# Engineering an antibody Fv against a Streptomyces helix-turn-helix transcriptional regulator

The target is a helix-turn-helix transcriptional regulator from Streptomyces: MEPRRNHDPASVRRKRIEAGLKQKELAFRVGISTPHMSSIEHGRVSPSPPVLLRLAAALGCEVPDLMPPHEAVSA

The starting Fv, with its heavy chain (HC) and light chain (LC) each numbered sequentially: VH: QVELVQSGAEVKKPGESLKISCKGSGYSFIFDQAGWVRQAPGKGLEWMGEIYTDDDDIEYSPSFQGQVTISADKSISTAYLQWSSLKASDTAMYYCARESEGVPGYAYWGQGTLVTVSS VL: DIALTQPASVSGSPGQSITISCTGTSSDVGYLNYLSWYQQHPGKAPKLMIYEASKRPSGVSNRFSGSKSGNTASLTISGLQAEDEADYYCSSLVISPYETVFGGGTKLTVL

All structures and binding changes described here are computed predictions, not experimental observations.

Design 1. With HC Asp32 to Asn in CDR-H1, affinity will probably stay about the same. Asp32 rests against target Pro35, whereas Asn hydrogen-bonds to target Ser38. Meanwhile HC Asp54 loses its hydrogen bonds to target Gln23 and His42 but escapes the like charge of target Glu41, so gains and losses may cancel. The starting Fv remains the working design.

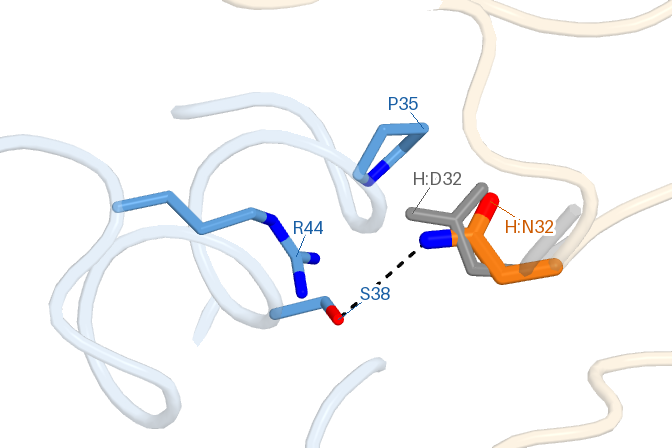
HC Asp32 to Asn, with the old side chain gray, the new one orange and target Pro35, Ser38 and Arg44 blue. These views use one predicted model apiece and draw its polar contacts as dashes; the text follows the consensus of the predictions, so the two can differ.

Design 2. The swaps are HC Asp54 to Ser and LC Tyr34 to Leu, and the result is predicted to bind far more loosely than the working design. Asp54, in CDR-H2, hydrogen-bonds to target Gln23 and His42. Tyr34, in CDR-L1, lies against target Phe28 and bonds to its backbone. The shorter replacements may not reach these partners, but the variant cannot be placed reliably.

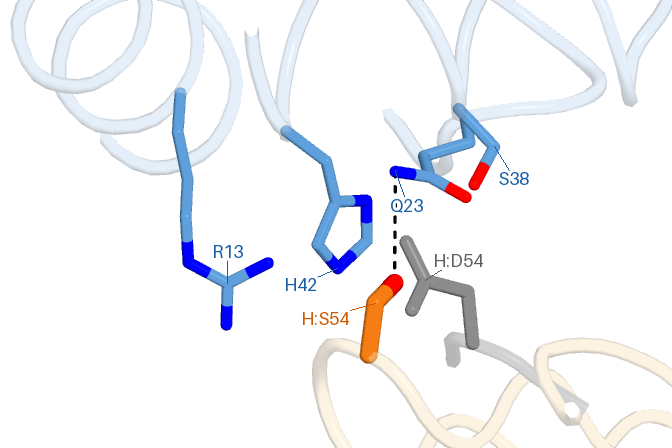
HC Asp54 to Ser, with target Arg13, Gln23, Ser38 and His42.

Design 3. HC Asp32 to Gly with LC Leu93 to Pro amounts to a predicted setback. Asp32 contacts target Pro35, and Leu93, in CDR-L3, contacts target Phe28. The new contacts are uncertain. Glycine loosens a backbone and proline restricts it, so either could distort its loop.

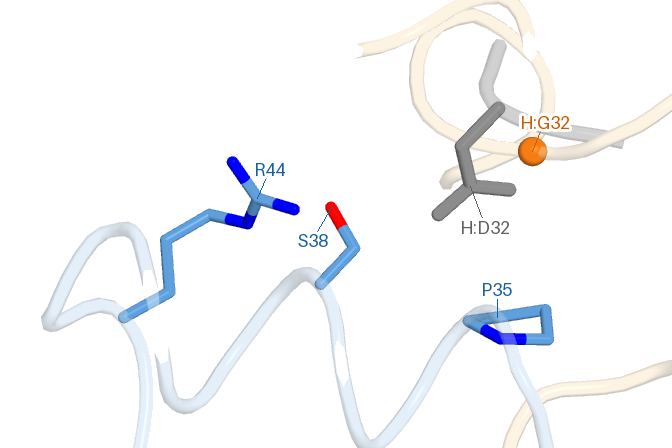
HC Asp32 to Gly, with target Pro35, Ser38 and Arg44.

Design 4. For LC Asn33 to Lys, the computed change in binding is an increase. This CDR-L1 asparagine has no steady target contact, and the lysine only grazes target Arg29. So faint a contact between like charges does not explain the gain. The swap enters the working design.

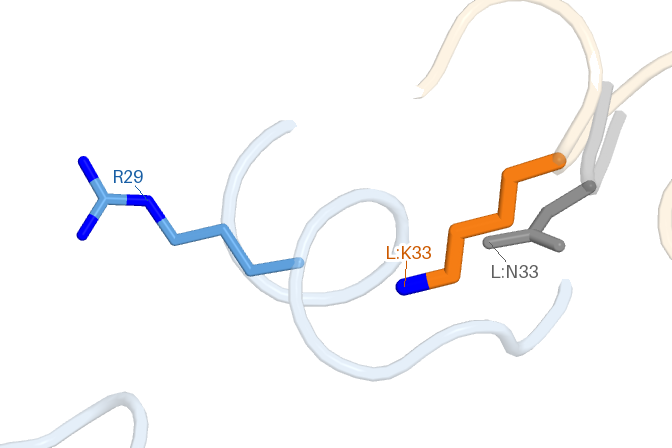
LC Asn33 to Lys, with target Arg29.

Design 5. Carrying HC Asp57 to Glu and LC Tyr98 to Gln, the Fv is predicted to bind far worse than the working design. Asp57, in CDR-H2, packs and forms salt bridges with target Lys22 and Lys24, while Glu keeps only the Lys22 bridge. Gln98, in CDR-L3, still touches target Lys24, as the tyrosine does. HC Glu50 and Asp55 gain bridges to target Lys24 and Arg13 respectively, but HC Gln33, Asp55 and Glu59 lose packing contacts. Charge pairing alone apparently cannot replace a close fit.

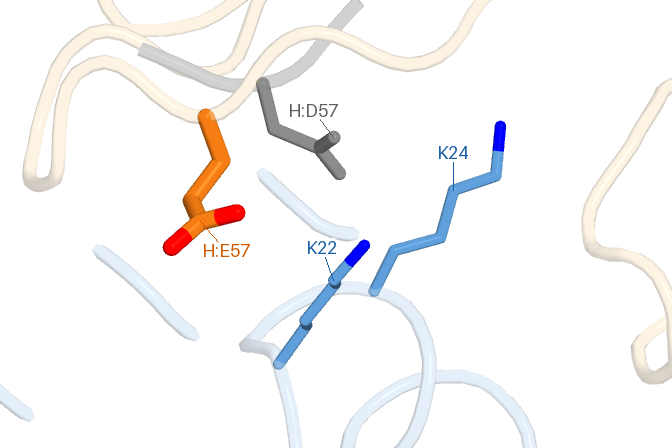
HC Asp57 to Glu, with target Lys22 and Lys24.

Design 6. For HC Ile30 to Arg with HC Asp57 to Ala, we expect binding far weaker than the working design's. Ile30, in CDR-H1, leans on target Arg44, where another arginine could be repelled, and alanine cannot make the salt bridges of Asp57. No dependable structure emerges to test either explanation.

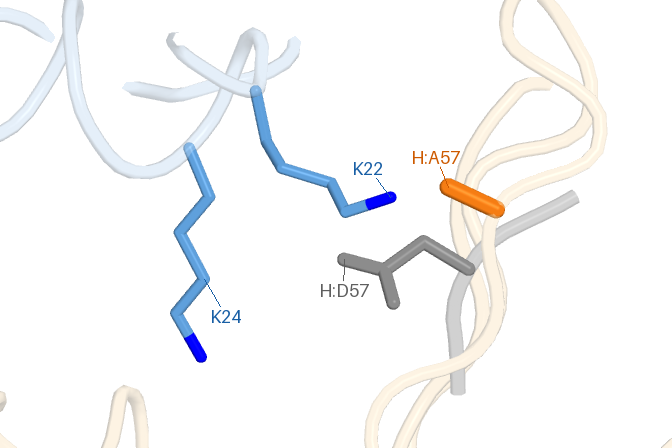
HC Asp57 to Ala, with target Lys22 and Lys24.

Design 7. With HC Asp57 to Leu and HC Glu101 to Leu, affinity will probably fall steeply. Glu101, in CDR-H3, hydrogen-bonds to target Ser39, touches target His36 and makes a backbone bond to target Ser33. The variant's placement is uncertain, but leucine offers neither side-chain hydrogen bonds here nor a charge for the target lysines beside HC position 57.

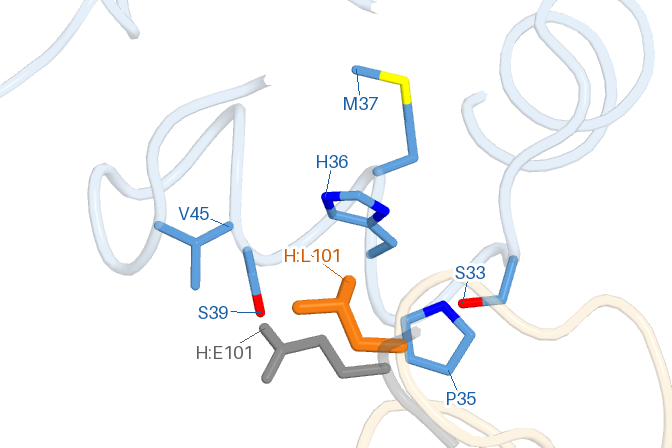
HC Glu101 to Leu, laid onto the earlier design's pose, with target Ser33, Pro35, His36 and Ser39.

Design 8. Under evaluation are HC Asp54 to Arg and LC Tyr98 to Lys, giving a far looser predicted binder than the working design. Arginine may be too long for the Asp54 site at target Gln23 and His42, and lysine puts a positive charge where Tyr98 meets target Lys24. Both are inferences, since the new arrangement is unresolved.

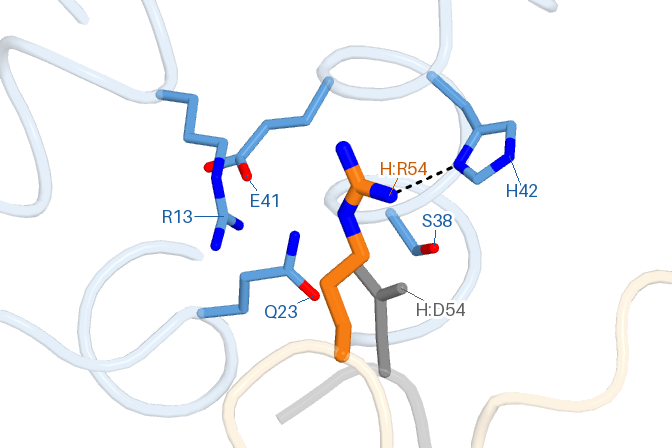
HC Asp54 to Arg, with target Arg13, Gln23, Ser38, Glu41 and His42.

Design 9. HC Glu99 to His is, in sum, a predicted setback. Glu99, in CDR-H3, sits against target Ser33 and Pro35 and hydrogen-bonds to the backbone of target Thr34. Histidine keeps only the Pro35 contact, and the Fv shifts. HC Ser28 and Ile30 reach target Arg44 and His42 respectively, HC Tyr52 trades target Lys24 for Pro35, and HC Asp32 and Gln33 leave that proline. The glutamate's hydrogen bond probably helps set the binding orientation.

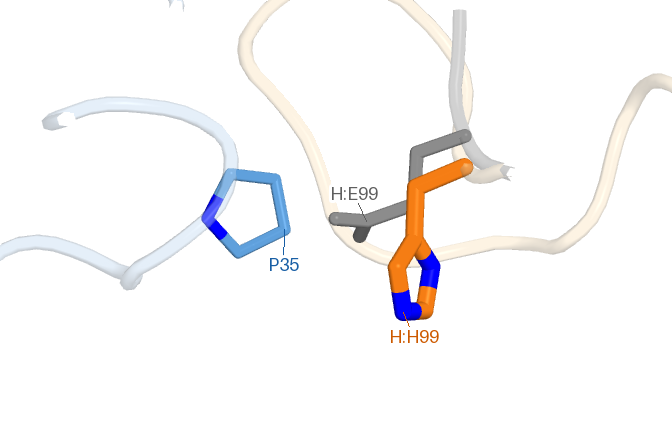
HC Glu99 to His, with target Pro35 and the old binder laid onto the new pose.

Design 10. For HC Asp57 to Arg with LC Ile95 to Val, the computed change in binding is a large decrease. Ile95, in CDR-L3, touches target Glu25 and Phe28, and valine trims it only slightly. The charge reversal facing target Lys22 and Lys24 seems the likelier cause, although the swaps are not separated and the new contacts are unknown.

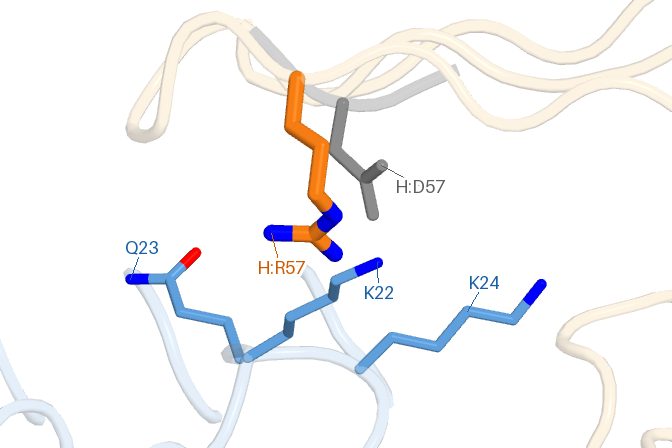
HC Asp57 to Arg, with target Lys22, Gln23 and Lys24.

Design 11. Carrying HC Asp57 to Arg and LC Tyr34 to Phe, the Fv is modelled as binding far worse than the working design. In that design Tyr34 packs against target Phe28 and Gly31 and hydrogen-bonds to their backbones. Phenylalanine keeps the ring but lacks the hydroxyl. With the charge reversal also present and no trustworthy structure, the hydroxyl's worth cannot be judged.

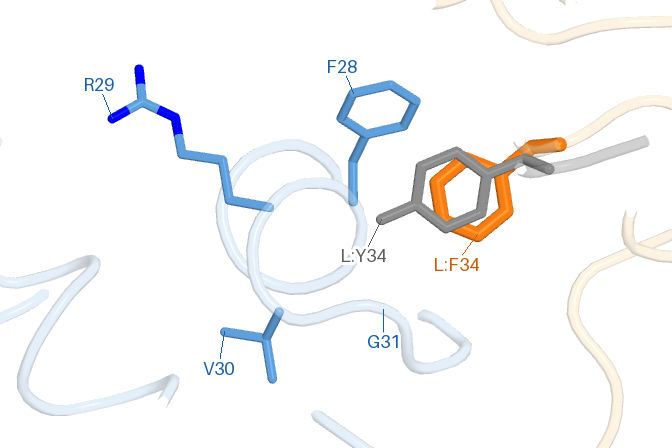
LC Tyr34 to Phe, with target Phe28, Arg29, Val30 and Gly31.

Design 12. For HC Asp32 to Phe with LC Tyr34 to Val, we expect much weaker binding than the working design's. Phenylalanine may crowd target Pro35, while valine is probably too short to cover target Phe28 and Gly31 and has no hydroxyl for their backbones. How this variant sits is unclear.

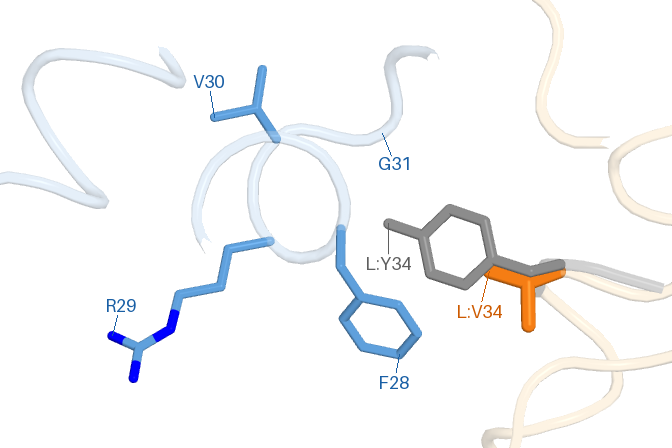
LC Tyr34 to Val, laid onto the earlier design's pose, with target Phe28, Arg29, Val30 and Gly31.

Design 13. Given HC Asp54 to Leu and HC Asp57 to Gln, affinity is predicted to drop sharply. Leucine cannot reproduce the hydrogen bonds to target Gln23 and His42, and glutamine, though polar, cannot form salt bridges with target Lys22 and Lys24. No clear binding mode appears, plausibly because CDR-H2 needs its acids to hold this surface.

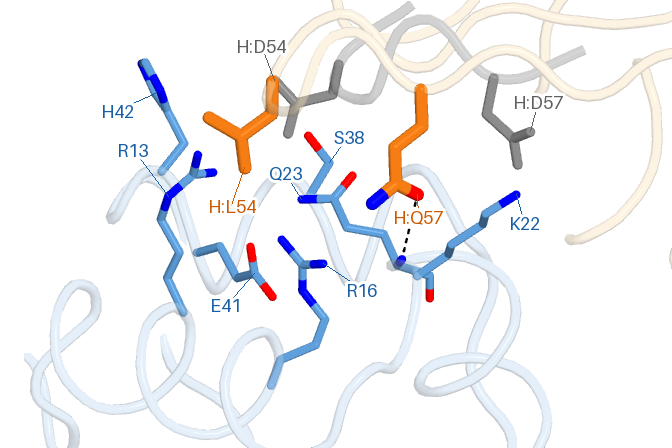
HC Asp54 to Leu and HC Asp57 to Gln, with target residues including Lys22, Gln23 and His42.

Design 14. Here the swaps are LC Leu93 to Lys and LC Ile95 to Ser, and the result is a tighter predicted binder than the working design. Both positions still touch target Phe28, lysine presumably through its hydrocarbon stem. Ser95 gives up target Glu25, while LC Tyr98 gains contact with Glu25 and Phe28, perhaps because serine leaves it room. HC Glu101 also moves from target His36 to Pro35. Neither swap can be credited alone, and both are carried forward.

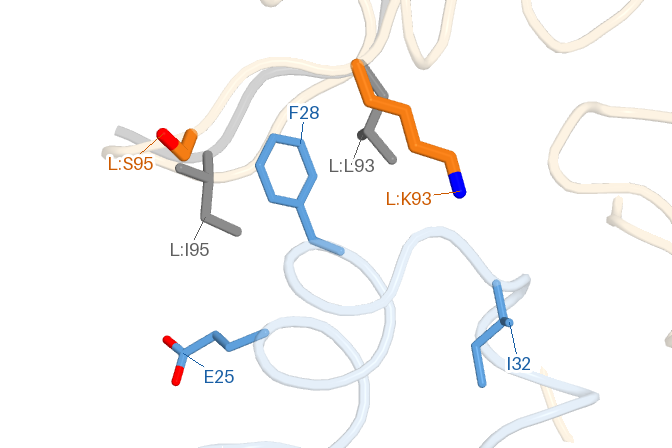
LC Leu93 to Lys and LC Ile95 to Ser, with target Glu25, Phe28 and Ile32.

Design 15. HC Ile30 to Val with HC Pro104 to Thr adds up to a predicted improvement. Valine preserves the contact with target Arg44. In CDR-H3, Pro104 touches only target Ser33, whereas threonine also reaches target Ile32, and HC Asp32 now meets target Ser38. This broader packing may explain the gain, though the swaps are not tested separately. Both join the working design.

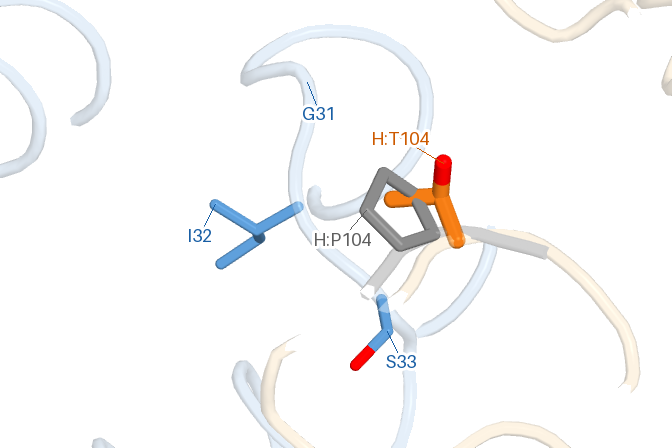
HC Pro104 to Thr, with target Gly31, Ile32 and Ser33.

Design 16. For HC Asp32 to Asn with LC Val94 to Ile, the computed change in binding is essentially none. Either residue at LC position 94 merely brushes target Phe28. Asn32 keeps target Pro35 and hydrogen-bonds to target Ser38, but HC Asp54 loses target His42, suggesting a trade like that in design 1. Neither swap is kept.

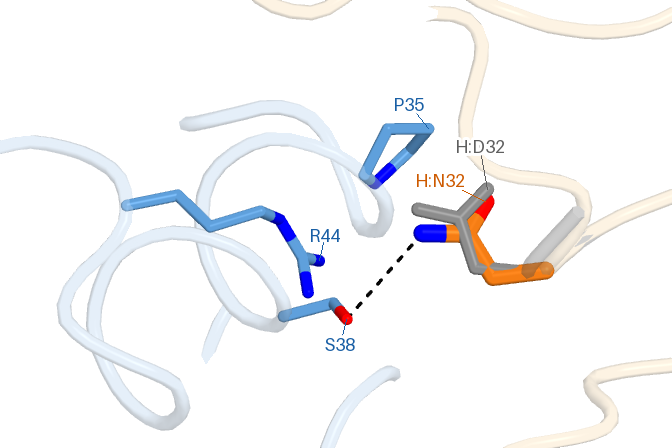
HC Asp32 to Asn, with target Pro35, Ser38 and Arg44.

The best overall is design 15, which is predicted to bind far better than the starting Fv and has a confidently modelled interface. It combines HC Ile30 to Val, HC Pro104 to Thr, LC Asn33 to Lys, LC Leu93 to Lys and LC Ile95 to Ser.

Its sequence is: VH: QVELVQSGAEVKKPGESLKISCKGSGYSFVFDQAGWVRQAPGKGLEWMGEIYTDDDDIEYSPSFQGQVTISADKSISTAYLQWSSLKASDTAMYYCARESEGVTGYAYWGQGTLVTVSS VL: DIALTQPASVSGSPGQSITISCTGTSSDVGYLKYLSWYQQHPGKAPKLMIYEASKRPSGVSNRFSGSKSGNTASLTISGLQAEDEADYYCSSKVSSPYETVFGGGTKLTVL

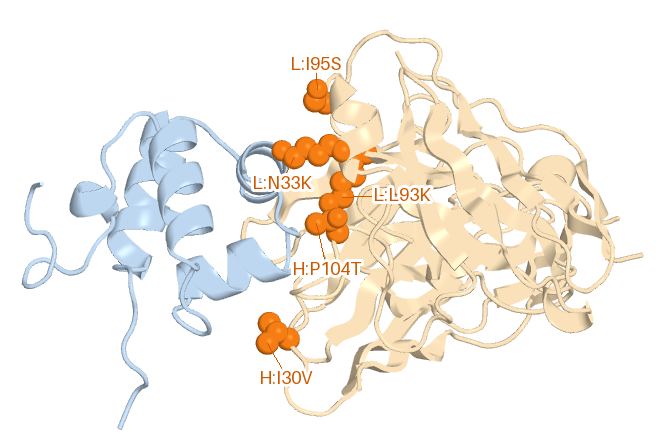
The whole final complex, with the target pale blue, the binder pale orange and side chains that differ from the start as orange spheres.

Against this target, the predictions favor an acidic CDR-H2. HC Asp57 pairs with target Lys22 and Lys24, supported at Lys24 by HC Glu59 and Tyr52. HC Asp54 hydrogen-bonds to target Gln23, Ser38 and His42, and HC Asp55 to the Gln23 backbone. In CDR-H3 they favor glutamates at HC 99 and 101, bonding to the target's Thr34 backbone and Ser39, with HC Ser100 holding target Ser33. Around target Phe28 they favor tyrosines at LC 34 and 98.

The predicted gains come from around this core: lysine at LC 33, lysine and serine together at LC 93 and 95, and compact, branched valine and threonine together at HC 30 and 104. HC 32 accepts Asp or Asn about equally.

The predictions argue against histidine at HC 99. They also disfavor designs that neutralize or reverse HC Asp54 or Asp57, lengthen Asp57, make HC 101 hydrophobic, replace either of those LC tyrosines, or put Arg at HC 30, Gly or Phe at HC 32, or Pro at LC 93. These latter warnings rest on paired swaps, so each swap's own cost remains uncertain.